# Design review: a minibinder against a ribonuclease P protein

The target was the protein component of ribonuclease P, the enzyme that trims the 5′ ends of precursor tRNAs, from Planctomycetia.

Target sequence: MNSGQHQKFSSACRIRDPRDFSRAYDSGFRAGDGYLLIFASLNGTDQTRVGLSVSRKHGGAVQRNRRKRLLREAARRCRPLLPPGLDLVLIPRQREDFTLGDFCRSLPDLARRLARRMSRPANRDGKSPSDS

Starting binder, 73 residues: MYKIEVDGETIEVNEKIMNKIDKVKKSVKYAYIRGYYYEDDEDNPLFLAIEFKDENDEFVKAVVISKKELEEQ

Here is the predicted structure of the unmutated complex.
């Protein structure tokens, strides 16, 4: 009875526009580990949105669908843990031995690393170039 | 008009798309290029990504080609 999981992600919480996917993908802000690769961009709001992206040639159909289901669930569970104001594009790494727990550990860790890197130049006092 | 490899198959792209790829080729250091079609979690097409990778198979940069751009060639 999980047919409504994509209905639980409102458009305000999900990246749906391909242009917003590409903006995050092109940003230069990325982080990854053995399970997950994340691209991030600032979205100008106080809410973080999550977009899931899977290449067409990513294993068999069963494992591809399982990756998508587990990533959706991880995103749902981890939403309170994610830094605000980001568009996060999630791309699962190509492996067969993944679990929900793996994604739930990777996602908030990578997102926090990205947020720290993305805020450094704008938040440095003193010696930071004020106009660069 | 121009041929590139995506998902292990050859596709044809117009000069405008190829120029976008070539511009990035000239601007970054990379070991190889791979193309991938991406879909969202509901299997809707999103875009084609031409990904530039380093020698450790890590992402360097990509050229994103929209579904609209592909359809307009």
């Amino acid at each position: 009875m999980n047919s409504g999981q994509h209905q639980k992600f409102s458009s305000a919480c999900r990246i749906r526009d391909p242009r917003d996917f590409s903006r995050a993908y092109d940003s230069g802000f990325r982080a990854g580990d053995g399970y997950l690769l994340i691209f991030a961009s600032l979205n100008g709001t106080d809410q973080t949105r999550v977009g899931l992206s899977v290449s067409r040639k990513h294993g068999g159909a069963v494992q591809r669908n399982r990756r998508k289901r587990l990533l959706r669930e991880a995103a749902r569970r981890c939403r309170p843990l994610l830094p605000p104001g980001l568009d996060l594009v999630l791309i699962p790494r190509q492996r067969e031995d993944f679990t929900l727990g793996d994604f739930c550990r990777s996602l908030p860790d990578l997102a926090r690393r990205l947020a720290r890197r993305m805020s450094r130049p704008a938040n440095r006092d003193g010696k930071s170039p004020s106009d660069s | 008009m121009y041929k590139i490899e995506v998902d292990g198959e050859t596709i044809e792209v117009n000069e405008k798309i190829m120029n976008k790829i070539d511009k990035v080729k000239k601007s970054v250091k990379y070991a190889y290029i791979r193309g991938y079609y991406y879909e969202d979690d509901e299997d809707n097409p999103l875009f084609l990504a031409i990904e530039f990778k380093d020698e450790n198979d890590e992402f360097v940069k990509a050229v994103v080609i929209s579904k609209k751009e592909l359809e307009e060639q």

The target's site included a helix bearing Pro18, Phe21 and Tyr25, neighbouring strands, and a stretch from Leu52 to Lys57 that ran from strand into loop. Arg14 and Arg16 in another loop, and Arg64, Lys68 and Arg72 on a second helix, made it strongly basic.

All structures and binding outcomes here were computed predictions, with no measurements behind them.

## 1. Lysine 61 to tyrosine

Binder Lys61, on strand 5, only grazed target Asp26. Given tyrosine there, predicted binding stayed level. The ring lay against target Arg30, but some packing elsewhere lapsed, perhaps cancelling any benefit. The starting binder remained the working design.

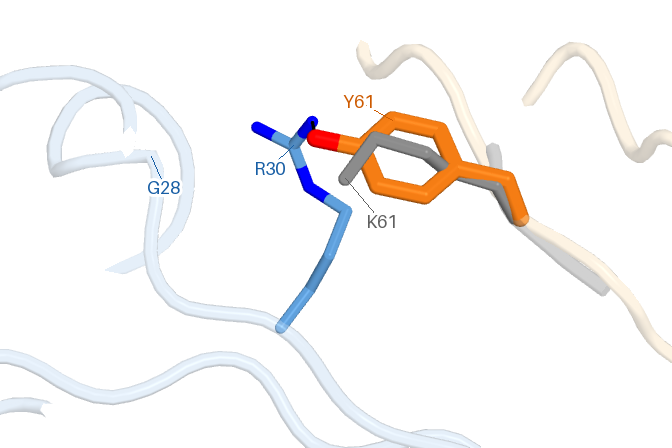
Lysine 61 to tyrosine, with the old side chain in gray overlaid on the new pose, the new one in orange, and target Gly28 and Arg30 in blue. Only one of the repeated predictions is pictured each time, with dashes for its possible hydrogen bonds; the description keeps to bonds found in a majority of the models.

## 2. Aspartate 41 to alanine, phenylalanine 59 to methionine

Both positions sat in binder loops. Asp41 formed salt bridges with target Arg14 and Arg72 and touched Leu52 and Lys68, while Phe59 met target Tyr25, Arg30 and Phe39. For this candidate, modelled binding probably persisted unchanged, and neither change was kept.

Ala41 lost the bridges, while Met59 contacted target Tyr25, Phe39 and Ile91 and made a backbone hydrogen bond to Arg30. Either the bridges were worth little or the changes offset each other.

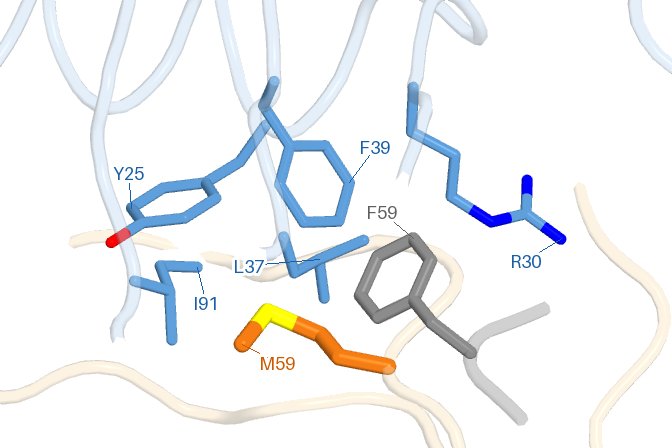
Phenylalanine 59 to methionine, among target Tyr25, Arg30, Phe39 and Ile91.

## 3. Glutamate 42 to lysine

Binder loop residue Glu42 formed a salt bridge with target Arg16. For the lysine variant, the predicted strength of binding shrank, so glutamate stayed. No reliable pose emerged, but repulsion between lysine and this basic surface was a plausible cause.

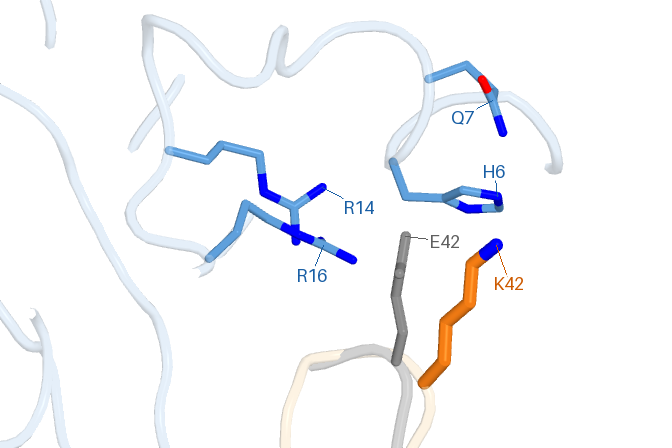
Glutamate 42 to lysine, overlaid on the earlier pose near target Arg14 and Arg16.

## 4. Glutamate 39 to leucine, aspartate 41 to glutamate

Binder Glu39, on strand 3, paired backbones with target Val54, touched Arg56 and bridged to Arg64. Binder Asp41 bridged to target Arg14 and Arg72. Given both changes, predicted binding rose, and this became the working design.

Leu39 kept the pairing, added a backbone hydrogen bond to target Ser53 and rested against Arg56 and Arg64. Glu41 retained both bridges. Leucine may have suited the arginines' hydrocarbon stems, although neither change was tested alone.

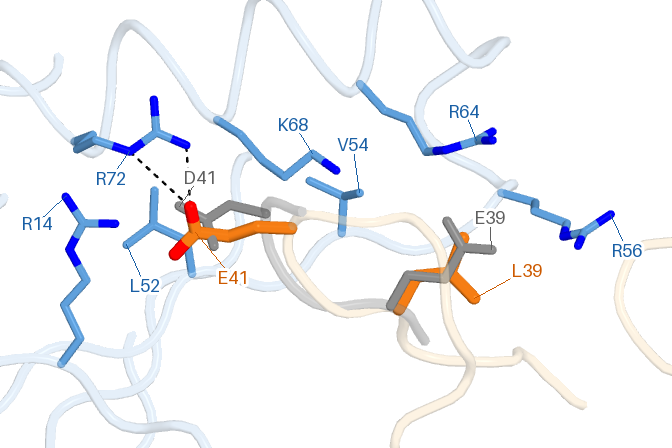
Glutamate 39 to leucine and aspartate 41 to glutamate, with target Arg14, Val54, Arg56, Arg64 and Arg72.

## 5. Tyrosine 36 to phenylalanine, leucine 39 to aspartate

On binder strand 3, Tyr36 touched target Lys57, while Leu39 hydrogen-bonded to target Ser53 and Val54 and touched Arg56 and Arg64. For this candidate, modelled binding probably deteriorated, and it was set aside.

Phe36 preserved the lysine contact. Asp39 bridged to both arginines but lost the backbone hydrogen bonds, suggesting that charge pairing could not replace strand pairing.

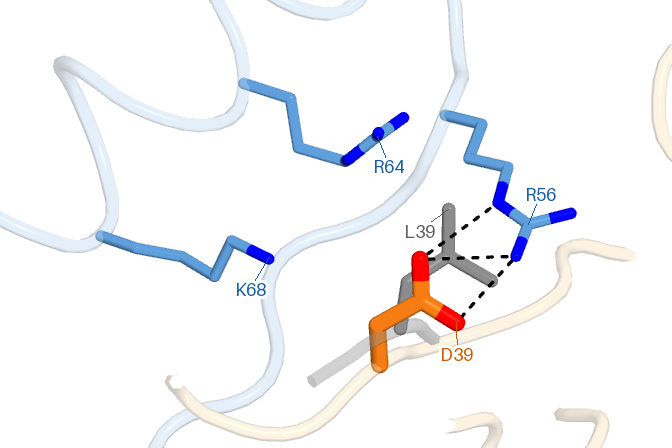
Leucine 39 to aspartate, with the old binder overlaid on the new pose beside target Arg56, Arg64 and Lys68.

## 6. Glutamate 41 to leucine

Binder Glu41 bridged to target Arg14 and Arg72, touched Leu52 and made a backbone hydrogen bond to Lys68. For the leucine variant, the predicted strength of binding grew substantially, and the change was carried forward.

Leu41 kept that hydrogen bond and nestled among target Leu52, Ser53, Lys68 and Arg72, while binder Glu42 picked up a bridge to Arg72. Despite its charge, this patch apparently rewarded nonpolar packing, with a neighbouring acid available to pair with the arginine.

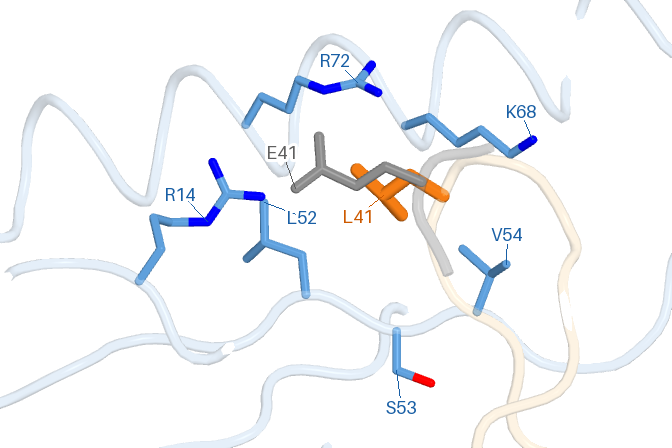
Glutamate 41 to leucine, among target Arg14, Leu52, Lys68 and Arg72.

## 7. Leucine 39 to glutamate, valine 64 to leucine

Binder Leu39 made backbone hydrogen bonds with target Ser53 and Val54, and binder Val64, on strand 5, touched target Tyr25 and Asp26. Given these changes, predicted binding dropped sharply, and both were discarded.

The pose moved. Glu39 held target Val54 and bridged to Arg64 but lost the Ser53 bond, while Leu64 met target Phe21, Ser22 and Tyr25. Restoring the acid, adding bulk against the helix, or both could have been responsible.

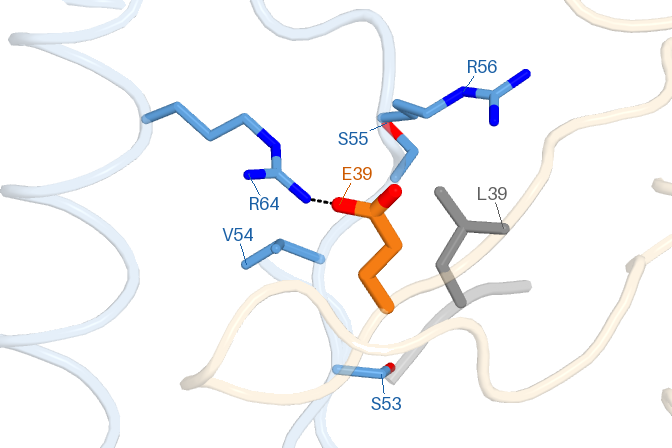
Leucine 39 to glutamate, beside target Ser53, Val54, Arg56 and Arg64.

## 8. Leucine 41 to isoleucine, lysine 67 to glutamine

Binder Leu41 lay among target Leu52, Ser53, Lys68 and Arg72, and Lys67, on binder helix 2, touched target Pro18. For this candidate, modelled binding probably deteriorated severely, so the working design stood.

Ile41 paired backbones with target Leu52 but no longer reached Arg72, which also lost its bridge to binder Glu42. Gln67 made no lasting contact. Isoleucine's branching near the backbone may have fitted poorly, though the lost proline contact could also have mattered.

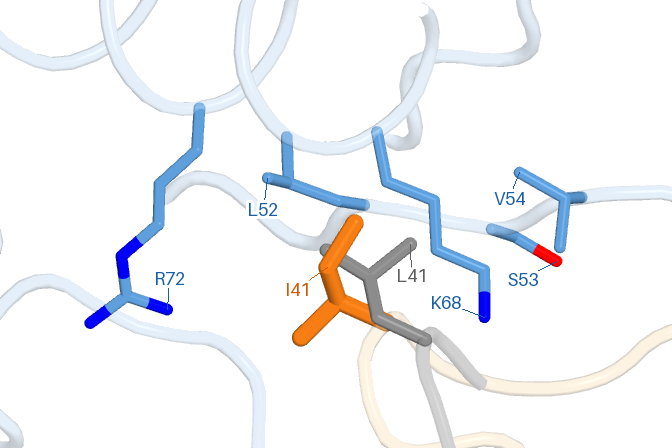
Leucine 41 to isoleucine, with target Leu52, Lys68 and Arg72.

## 9. Aspartate 7 to tryptophan, aspartate 40 to tyrosine

In the binder's loops, Asp7 touched target Arg56, and Asp40 brushed target Leu52 and Val54. For this variant, the predicted strength of binding shrank greatly, and it was dropped. Its pose was too uncertain to interpret, though exchanging two acids for bulky rings might have crowded the site or reduced electrostatic attraction.

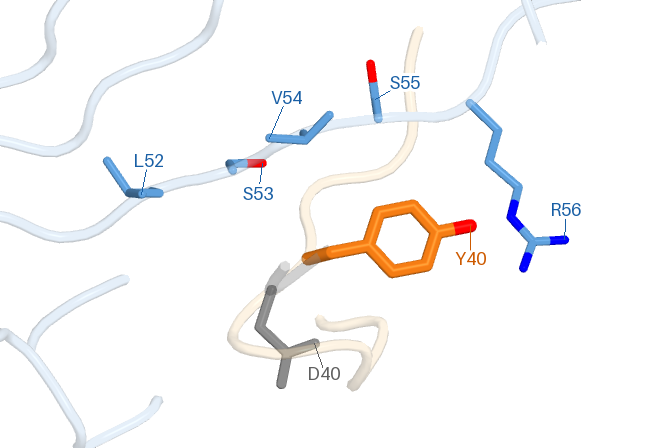
Aspartate 40 to tyrosine, along target Leu52 through Arg56.

## 10. Leucine 41 to serine, phenylalanine 59 to tryptophan

Binder Leu41 occupied the patch around target Leu52, Lys68 and Arg72, while Phe59 leaned on target Arg30. Given both changes, predicted binding dropped steeply, and neither was retained.

Trp59 still met Arg30, but Ser41 kept only the backbone hydrogen bond to Lys68. Lost packing at binder position 41 seemed the likelier cause, although it was not isolated.

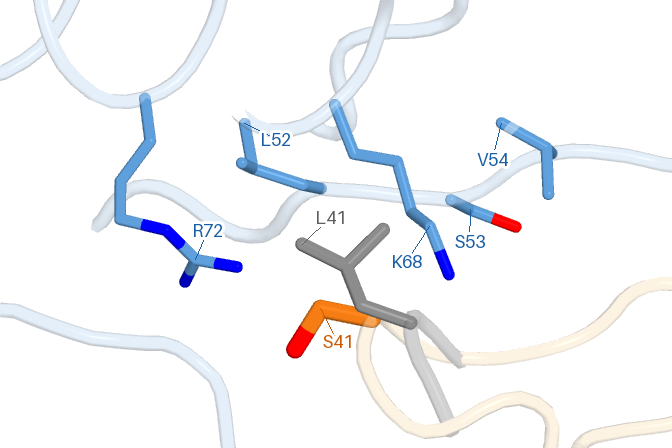
Leucine 41 to serine, near target Leu52, Ser53, Lys68 and Arg72.

## 11. Aspartate 7 to glutamate, aspartate 43 to leucine

Binder Asp7 touched target Arg56, while binder loop residue Asp43 touched target Lys57 and bridged to Arg64 and Lys68. For this candidate, modelled binding probably deteriorated markedly, and both aspartates stayed.

In a shifted pose, Glu7 gained a bridge to Arg56, but Leu43 found no stable partner. The new bridge seemingly could not make up for those lost.

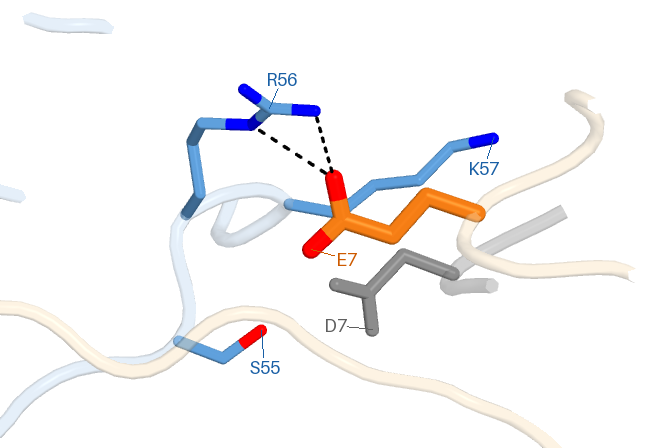
Aspartate 7 to glutamate, beside target Ser55, Arg56 and Lys57.

## 12. Tyrosine 38 to threonine, leucine 46 to tryptophan

Tyr38, on binder strand 3, contacted target Tyr25, Phe39 and Ile91. Leu46, on strand 4, contacted target Pro18 and Phe21. For this variant, the predicted strength of binding grew greatly, making it the working design.

Trp46 spanned target Arg16, Pro18 and Phe21, while Thr38 only skimmed Leu52 through Val54. The binder resettled: Leu39 gained packing against target Val54 and Arg64, Asp40 made a backbone hydrogen bond to target Lys68, and Leu41 now lay against target Arg14 and Arg72. The broader ring, the room freed by threonine, or both may have allowed a better fit.

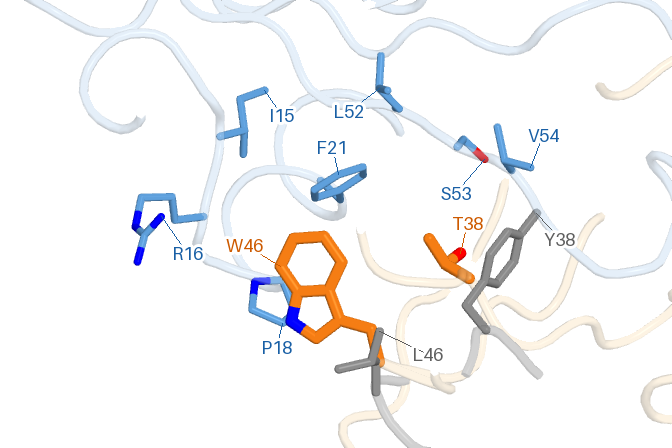
Tyrosine 38 to threonine and leucine 46 to tryptophan, with the old binder overlaid on the new pose near target Arg16, Pro18, Phe21 and Ser53.

## 13. Leucine 39 to tryptophan, leucine 41 to asparagine

Binder Leu39 paired with target Val54 and touched Ser55 and Arg64, while Leu41 rested on target Arg14 and Arg72. Given these changes, predicted binding dropped heavily, and both leucines stayed. The binder could not be placed reliably, so excess bulk at 39 and lost nonpolar surface at 41 remained conjectures.

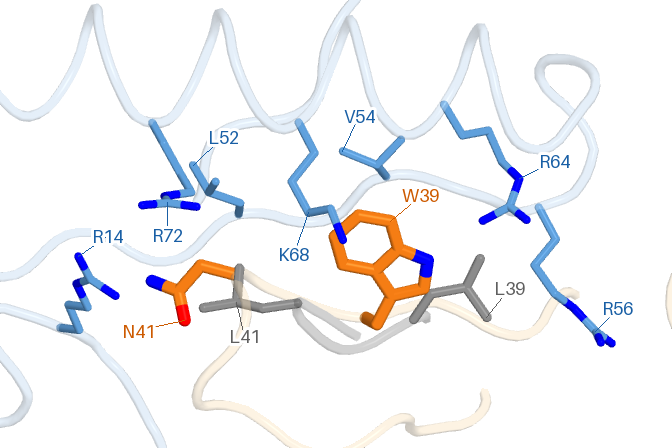
Leucine 39 to tryptophan and leucine 41 to asparagine, with target Arg14, Val54, Arg64 and Arg72.

## 14. Aspartate 43 to glutamine, glutamate 58 to lysine

Binder Asp43 bridged to target Arg64 and Lys68, and Glu58, in another binder loop, bridged to target Arg93. For this candidate, modelled binding probably deteriorated a great deal, and it was rejected. There was no dependable pose, but removing two acids and adding a positive charge plausibly worked against the basic surface.

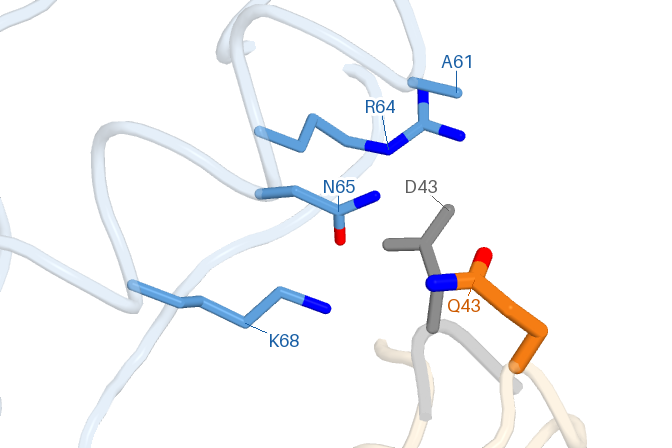
Aspartate 43 to glutamine, overlaid on the earlier pose near target Arg64 and Lys68.

## 15. Phenylalanine 47 to methionine

Phe47, on binder strand 4, sat against target Pro18 and Phe21. For the methionine variant, the predicted strength of binding shrank drastically, so phenylalanine stayed. The new contacts were uncertain, but this lone change suggested that a flexible chain could not replace a flat ring against those two cyclic side chains.

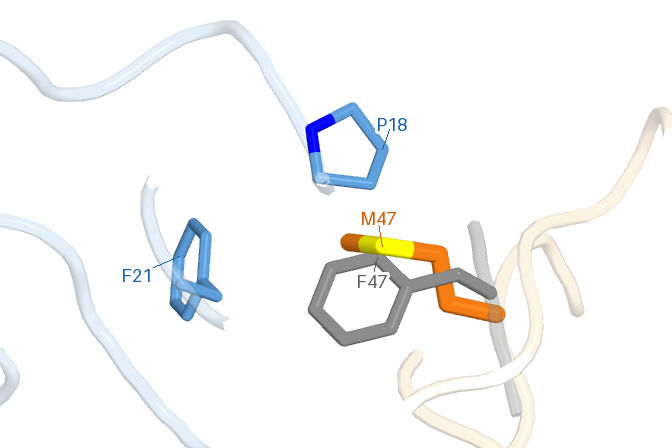
Phenylalanine 47 to methionine, overlaid on the earlier pose beside target Pro18 and Phe21.

## 16. Glutamate 58 to tyrosine, valine 64 to threonine

Binder Glu58 bridged to target Arg93, and binder Val64 touched target Pro18, Phe21, Ser22 and Tyr25. Given both changes, predicted binding dropped sharply, and neither was adopted.

Tyr58 had no consistent partner. Thr64 hydrogen-bonded to the Pro18 backbone but packed only against Ser22 and Tyr25. Both the missing bridge and a hydroxyl in a largely nonpolar patch could have contributed.

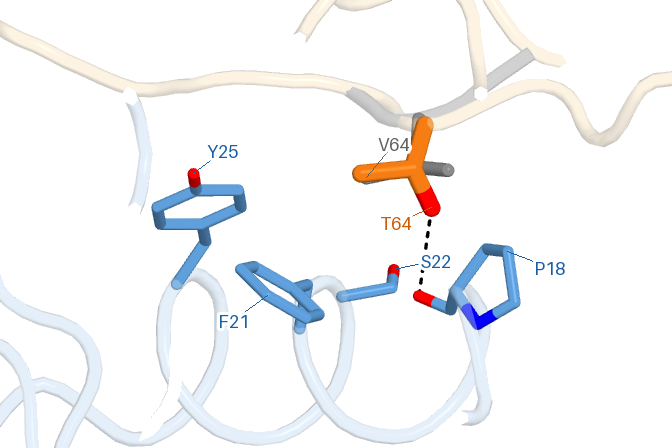
Valine 64 to threonine, against target Pro18, Phe21, Ser22 and Tyr25.

## 17. Leucine 41 to tyrosine

Binder Leu41 lay against target Arg14 and Arg72. For the tyrosine variant, the predicted strength of binding persisted at about the same level, and leucine was kept. Tyr41 touched both arginines and target Leu52, suggesting that a ring could supply comparable packing.

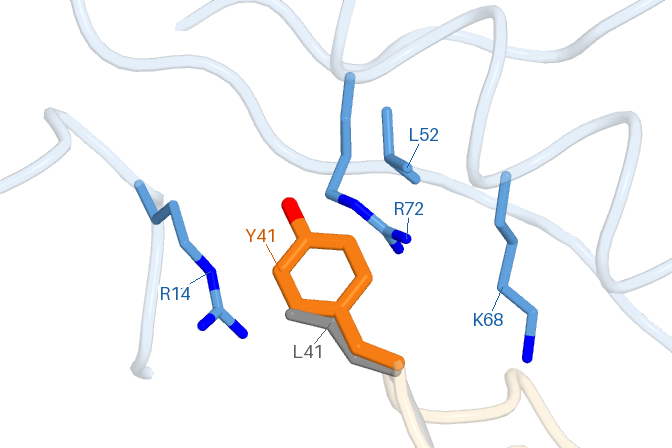
Leucine 41 to tyrosine, among target Arg14, Leu52, Lys68 and Arg72.

## The resulting design and what the predictions favored

Candidate 12 was the best overall, with a confidently modelled interface and far better predicted binding than the start. It carried tyrosine 38 to threonine, glutamate 39 to leucine, aspartate 41 to leucine and leucine 46 to tryptophan.

Final sequence: MYKIEVDGETIEVNEKIMNKIDKVKKSVKYAYIRGYYTLDLEDNPWFLAIEFKDENDEFVKAVVISKKELEEQ

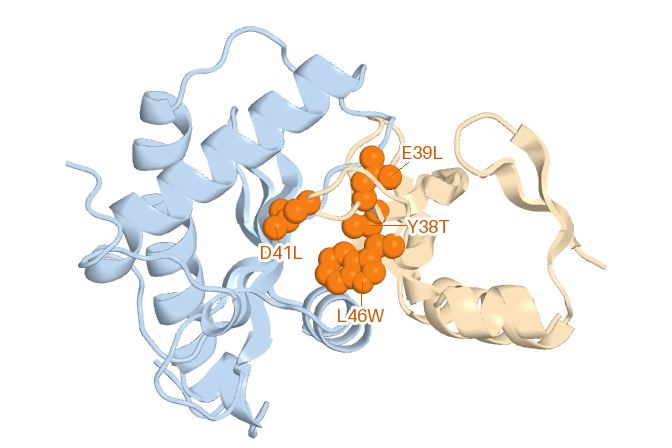
The final complex, with the target in pale blue, the binder in pale orange and the changed side chains as orange spheres.

The predictions favored nonpolar cover over target Pro18, Phe21 and Tyr25: an aromatic ring at binder position 47, valine at 64, and tryptophan at 46 together with threonine at 38. They also favored leucine at 39, with its backbone paired to target Val54, and leucine or tyrosine at 41, against target Arg14 and Arg72. Around this packing they favored binder acids at 42, at 43 facing target Arg64 and Lys68, and at 58 facing target Arg93.

The clearest things to avoid, each tested alone, were lysine at binder position 42, methionine at 47, and glutamate in place of leucine at 41. Paired changes argued less firmly against acids or tryptophan at 39, against isoleucine, serine or asparagine at 41, against leucine or threonine at 64, and against giving up the acids at 7, 40, 43 or 58.